# Design review: a minibinder for an SCP2 domain-containing protein

The target is an SCP2 domain-containing protein from Bacillaceae.

Target sequence: MVIENLEMFLLKAKSKSHVMEIMPYYSLRCCLVSQGERSFFSLSKNNLQVEQGATVADVVIEGSADDIMELLNGTKMRDVKGLAFKGSFRHFLLMDSLFTLVNRSERKEVS

Starting binder sequence: GLTDKEIEELVEFLMGLARRHLRVGKDLIKENHPNASDGAKVAALRARRDVIKKDARQAAKQFFSPDDAAALYKLFSRKVNAQFKRVVVLLLQ

Every structure and effect described here is computed by a predictive model rather than measured.

## 1. A59M

The starting binder is the first working design. Its Ala59, in helix 2, sits against the target's Phe89, Phe92 and Leu93. The predicted interaction between the target and the A59M variant suffers badly, and alanine stays. The variant has no reliable placement on the target. Methionine is hydrophobic like these neighbours, so the likely problem is its size.

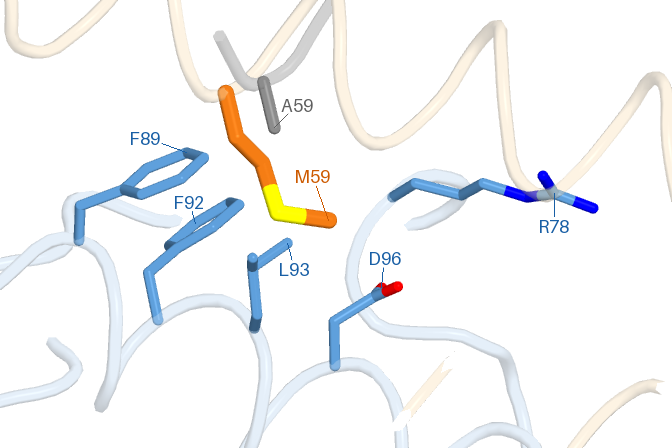
A59M is shown with the old side chain in gray, the new one in orange, and target residues including Phe89, Phe92 and Leu93 in blue. Each close-up shows one of several predicted models, with close polar atoms joined by dashes; the text follows the consensus of the predictions, so the two can differ.

## 2. F63L

F63L replaces a helix 2 ring that touches the target's Phe85, Ser88, Phe89 and Phe92. The model suggests that this leaves affinity far lower than before, so Phe63 is retained. The resulting complex is too uncertain to interpret, but leucine probably cannot cover this aromatic cluster as a broad, flat ring does.

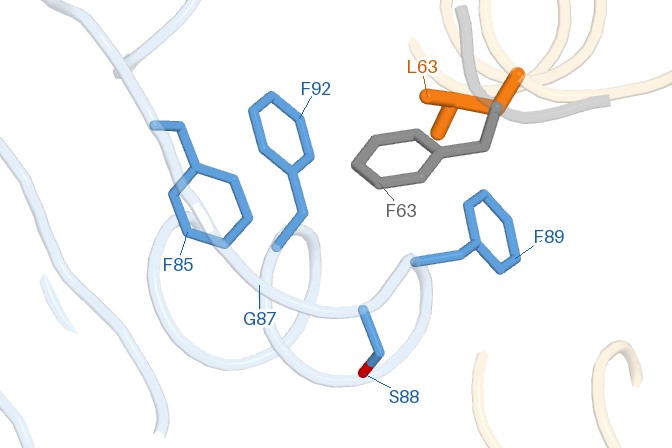
F63L is overlaid on the working design's pose, beside target residues Phe85, Phe89 and Phe92.

## 3. V24E

Val24, in the binder's helix 1, rests against the target's His18, Leu101 and Arg104. Here is what V24E is predicted to do: it lowers affinity sharply. No dependable binding mode emerges, and valine stays. Although glutamate could in principle pair with Arg104, burying a charge beside Leu101 may cost more than that pairing returns.

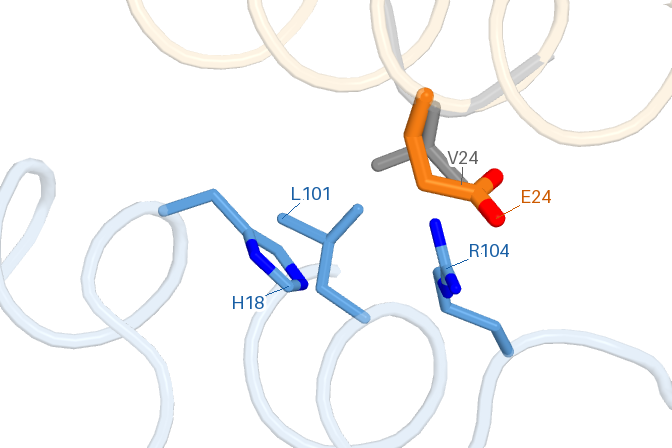
V24E is superimposed on the working design's pose, with target residues His18, Leu101 and Arg104.

## 4. E9Y

E9Y puts an aromatic ring in place of a helix 1 glutamate that only grazes the target's Arg90. The modelled interaction suffers heavily, and the substitution is dropped. The model cannot place this variant with confidence, and so slight an original contact does not explain so large a loss.

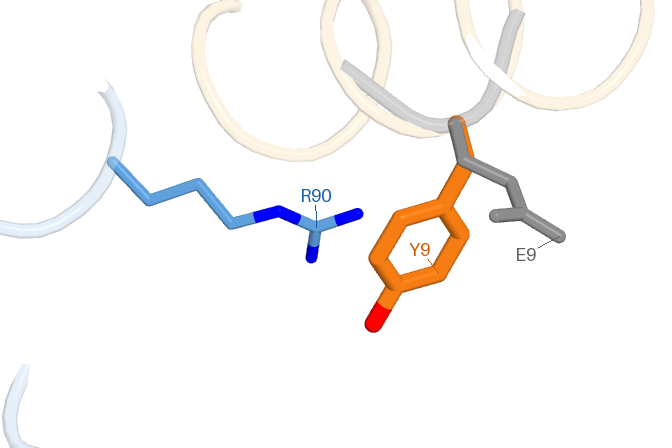
E9Y is laid onto the working design's pose, near the target's Arg90.

## 5. E31R

E31R reverses the charge of a helix 1 residue that forms a salt bridge with the target's Arg104. The model suggests that affinity ends up much lower, so Glu31 remains. There is no trustworthy structure to inspect, but the substitution plausibly turns attraction to Arg104 into repulsion.

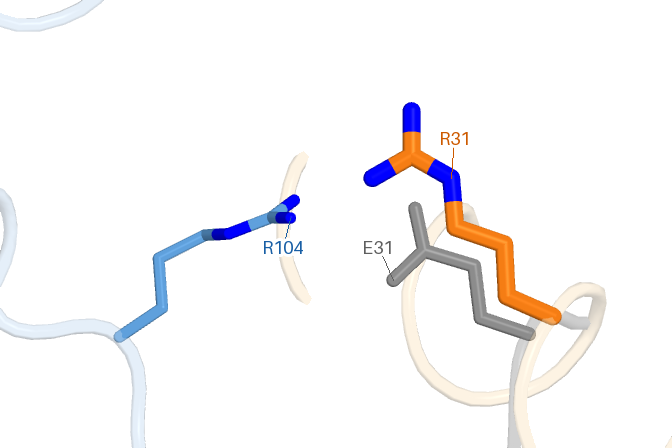
E31R is overlaid on the working design's pose, beside the target's Arg104.

## 6. A59Q

A59Q places a polar amide where the binder's alanine meets the target's Phe89, Phe92 and Leu93. Its predicted effect is a steep fall in affinity, and the working design is unchanged. The binder's placement is again uncertain. Glutamine and methionine differ in polarity but are similarly long, which suggests that this site has room only for a small side chain.

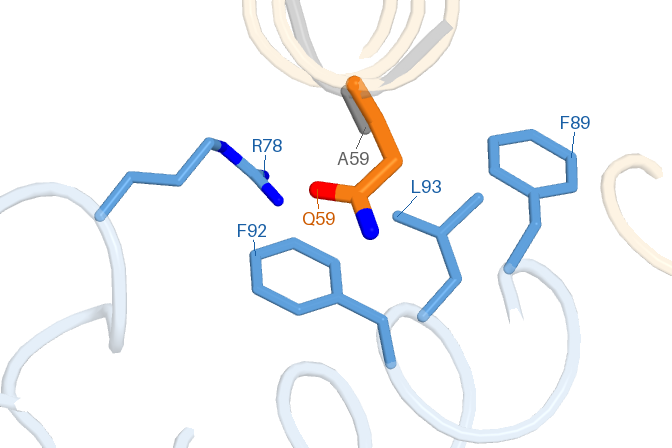
A59Q is superimposed on the working design's pose, among target residues Phe89, Phe92 and Leu93.

## 7. L17M

Leu17, in the middle of the binder's helix 1, contacts the target's Ile22, Leu93 and Leu94. The computed interaction between the target and the L17M variant suffers greatly, so leucine is kept. No convincing complex forms in the model. This aliphatic patch may need leucine's branched shape, which the more flexible methionine does not reproduce.

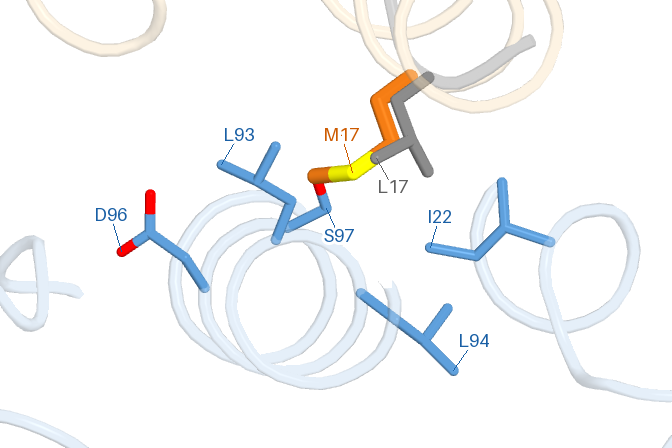
L17M is laid onto the working design's pose, with target residues Ile22, Leu93 and Leu94.

## 8. L10M

L10M makes the same exchange earlier in helix 1, where Leu10 leans on the target's Phe89 and Arg90. The model suggests that it leaves affinity far below that of the working design, and it is set aside. Its contacts cannot be read reliably, though the longer side chain may fit poorly here.

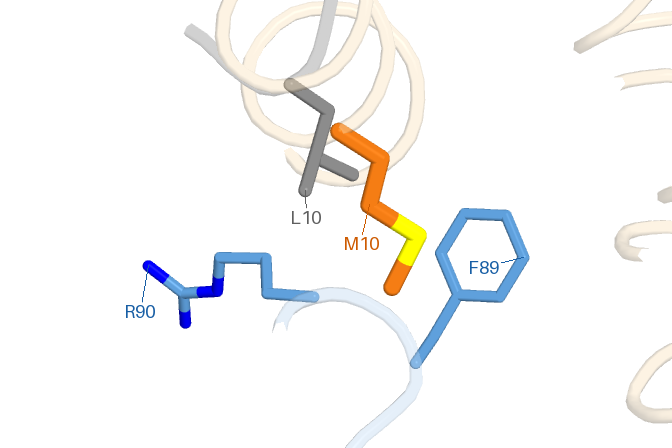
L10M is shown beside the target's Phe89 and Arg90.

## 9. L10N

L10N replaces that same leucine, next to the target's Phe89 and Arg90, with a short amide. Here is what it does in the prediction: it raises affinity, and this variant becomes the working design.

Asn10 keeps the contact with Phe89 and donates or accepts a hydrogen bond at Arg90. A compact side chain able to make this bond seems to suit the site better than leucine or methionine. Elsewhere, the binder's Arg48 gains a salt bridge to the target's Glu109, which may also contribute.

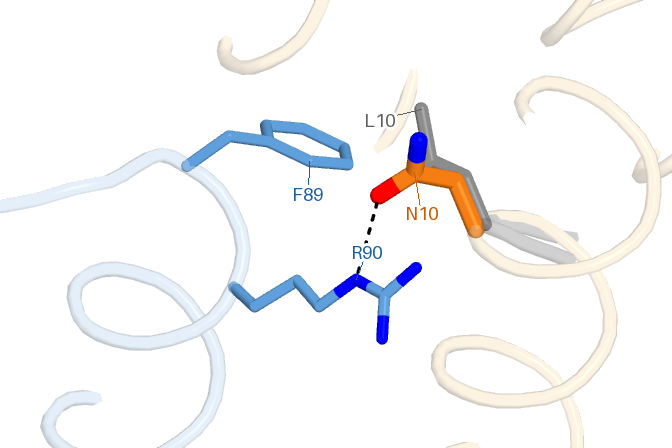
L10N is shown with the target's Phe89 and Arg90.

## 10. E9Q

E9Q removes the charge from the binder's Glu9, which lies just within reach of the target's Arg90. The predicted interaction suffers, and glutamate stays.

Gln9 is equally peripheral. Among other shifts, the binder's Phe13 gains contact with the target's Leu93, while the binder's Leu14 leaves the target's Phe89 and the binder's Gln58 loses its hydrogen bond to the target's Arg78. These losses may matter, but the local contact offers no explanation.

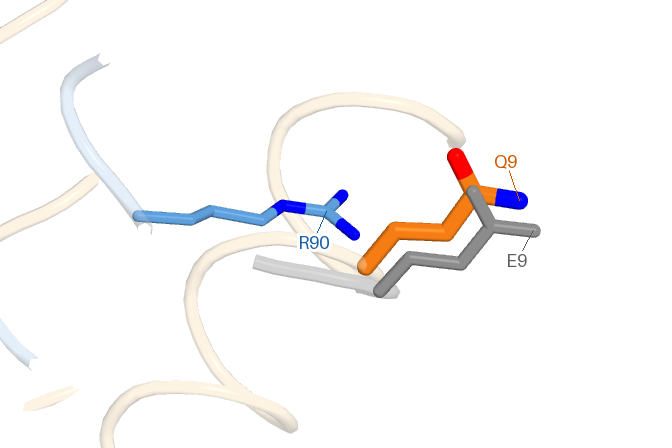
E9Q is shown near the target's Arg90.

## 11. Q62Y

Gln62, in the binder's helix 2, only brushes the target's Phe92. The model suggests that Q62Y leaves affinity lower than before, so it is not carried forward.

Tyr62 finds no consistent partner despite the nearby ring. In helix 1, Arg20 gains a hydrogen bond to the backbone of the target's Ile22 but loses its packing and salt bridge with the target's Glu21, and the binder's His21 stops packing against the target's Ser97. The tyrosine may disturb the overall fit while adding nothing locally.

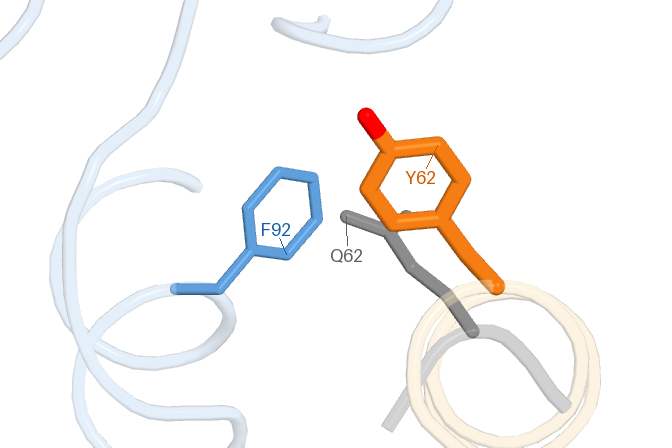
Q62Y is shown near the target's Phe92.

## 12. L28Q

In the working design, Leu28 of helix 1 lies against the target's Glu109. L28Q is predicted to cut affinity severely, and leucine remains.

Gln28 makes only glancing contact with the target's Arg104 and Glu106. The binder also loses the bridge from its Arg48 to Glu109, and its Ala59 no longer meets the target's Leu93. Leucine's nonpolar surface probably helps seat this end of the interface.

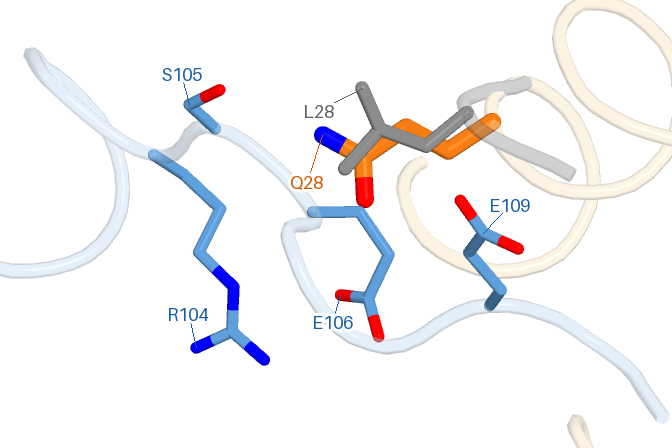
L28Q is shown with target residues Arg104, Ser105, Glu106 and Glu109.

## 13. R20Y

Arg20, in the binder's helix 1, touches the target's Glu21 and Ile22 and forms a salt bridge with the glutamate. The modelled interaction between the target and the R20Y variant suffers badly, so the working design stands.

Tyr20 touches both residues but cannot form the bridge. Other losses include the contact of the binder's Leu17 with the target's Leu94 and the pairing of the binder's Arg48 with the target's Glu109. A bulky, rigid ring may shift the helix, so the lost charge need not be the cause.

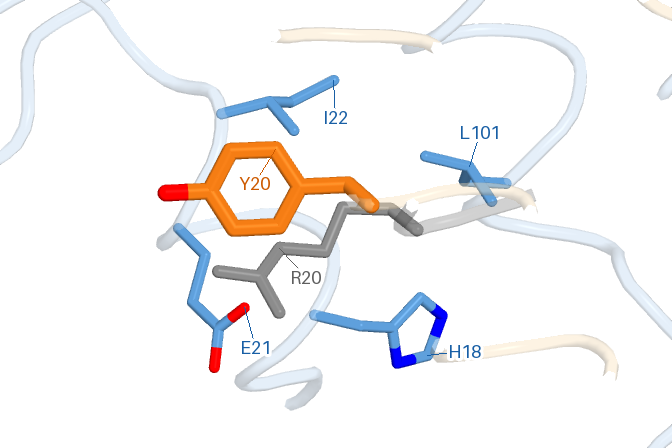
R20Y is shown among target residues His18, Glu21, Ile22 and Leu101.

## 14. R48D

R48D reverses the charge of the helix 2 arginine that pairs with the target's Glu109. The model suggests that this leaves affinity higher than before, and R48D joins L10N in the working design.

Asp48 takes a different partner, forming a salt bridge with the target's Arg104. Among other changes, the binder's Asp55 gains a backbone hydrogen bond with the target's Arg78, while the binder's Leu28 leaves Glu109. Arg104 sits in a helix and Glu109 in a loop near the chain's end, so the new partner may be a steadier anchor.

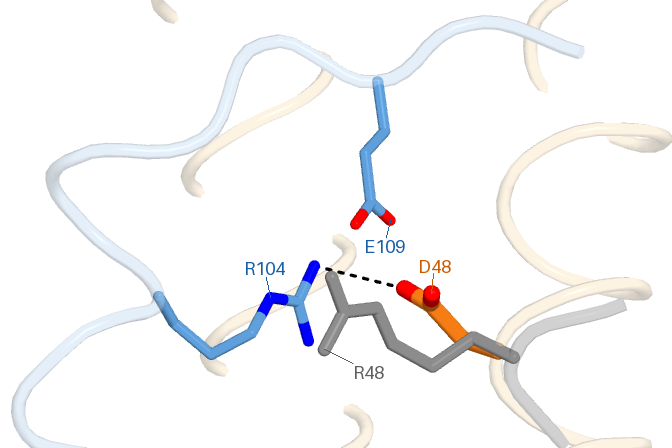
R48D is shown with the target's Arg104 and Glu109.

## 15. R20V

R20V puts a small branched residue where the binder's arginine contacts the target's Ile22 and pairs with Glu21. Here is its computed effect: it raises affinity, and the working design takes it up.

Val20 gives up the salt bridge, keeps both packing contacts and adds the target's His18. The binder's Lys54 and Asp55 also settle against the target's Arg78 and Lys76, respectively, although the backbone hydrogen bond of Asp55 goes. Since tyrosine and valine both forfeit the bridge, their opposite outcomes point to size and shape as the likely difference.

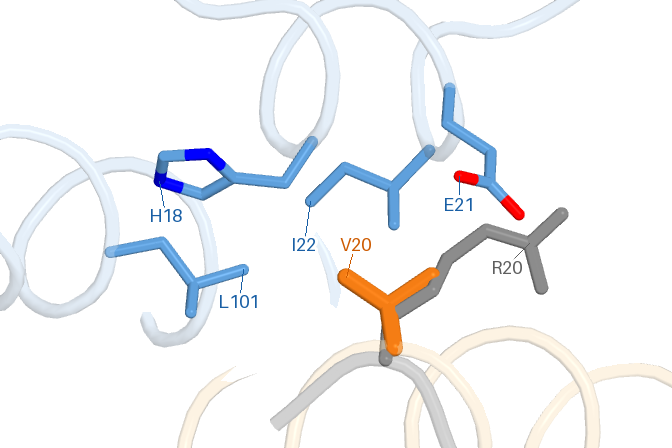
R20V is shown among target residues His18, Glu21, Ile22 and Leu101.

## 16. E9I

E9I introduces a branched hydrophobic residue at the binder's Glu9, which still only skims the target's Arg90. The predicted interaction is essentially unaffected, and glutamate is kept. Ile9 makes the same marginal contact, so a negative charge here appears dispensable in this working design. The tyrosine and glutamine variants come from different backgrounds, which prevents a clean comparison.

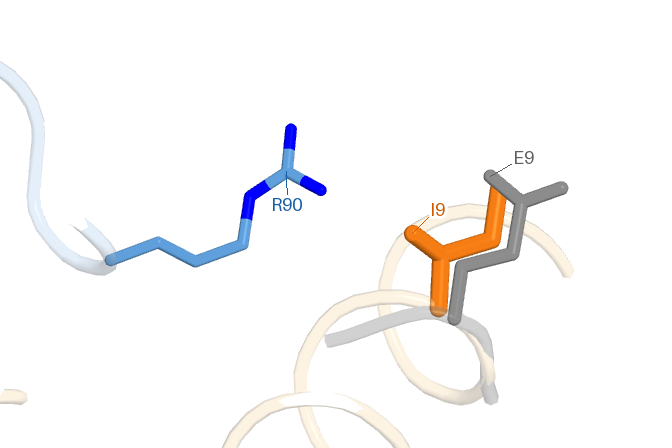
E9I is shown near the target's Arg90.

## 17. V51E

Val51, in the binder's helix 2, makes faint contact with the target's Lys76. The model suggests that V51E leaves affinity about where it was, so valine stays. Glu51 rests against Lys76 and forms a salt bridge with the target's Arg78. This may add little because the binder's Asp55 already pairs with both, and because a glutamate must shed water to make the contact.

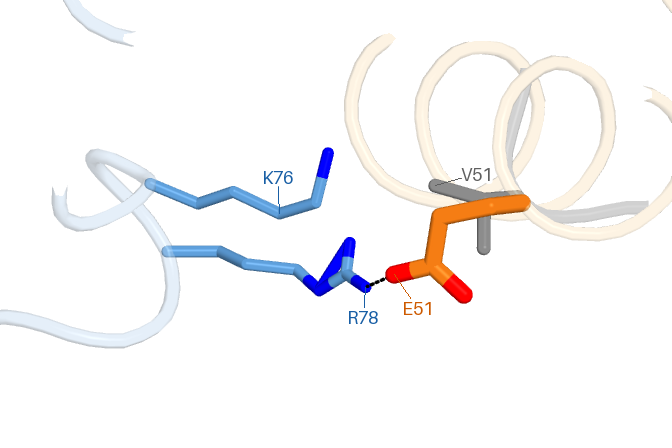
V51E is shown with the target's Lys76 and Arg78.

## The final design and what the target wants

The best design overall is design 15, which carries L10N, R48D and R20V. Its predicted binding is far better than that of the starting binder, and its interface is modelled with confidence.

Final sequence: GLTDKEIEENVEFLMGLARVHLRVGKDLIKENHPNASDGAKVAALRADRDVIKKDARQAAKQFFSPDDAAALYKLFSRKVNAQFKRVVVLLLQ

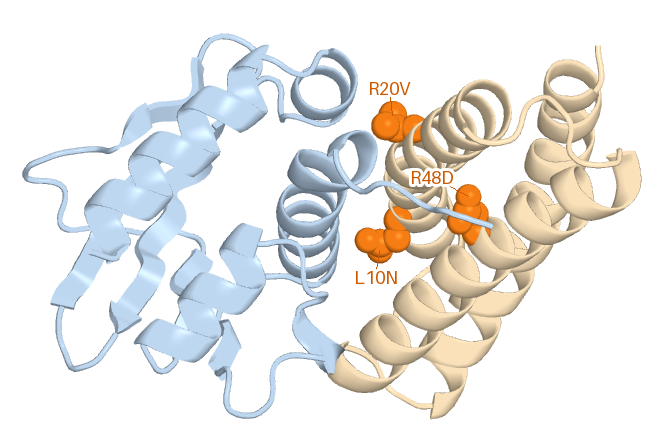
The whole final complex is shown with the target in pale blue, the binder in pale orange, and side chains that differ from the start as orange spheres.

The predictions favor a closely fitted hydrophobic core over the target's Phe89, Phe92 and Leu93. On the binder, that means a small residue at position 59, an aromatic ring at 63 and leucine at 17, with nonpolar Val24 and Leu28 farther along helix 1. The binder's Leu14, Ala60, Phe64 and Leu72 also surround Phe89, though no substitution tests them.

Around that core, the predictions favor compact binder side chains: asparagine at 10 to hydrogen bond with the target's Arg90, and valine at 20 against the target's His18, Glu21 and Ile22. Acidic residues face the target's positive charges, with Asp48 meeting Arg104 and the untested Asp55 meeting Lys76 and Arg78. A further acid at binder position 51 brings no clear predicted gain.

The binder substitutions to avoid, by these predictions, are long side chains at 59, leucine at 63, methionine at 10 or 17, tyrosine at 20 or 62, glutamate at 24, glutamine at 28 and arginine at 31. Position 9 also deserves caution, since tyrosine and glutamine both lower predicted affinity there despite its minimal contact with the target.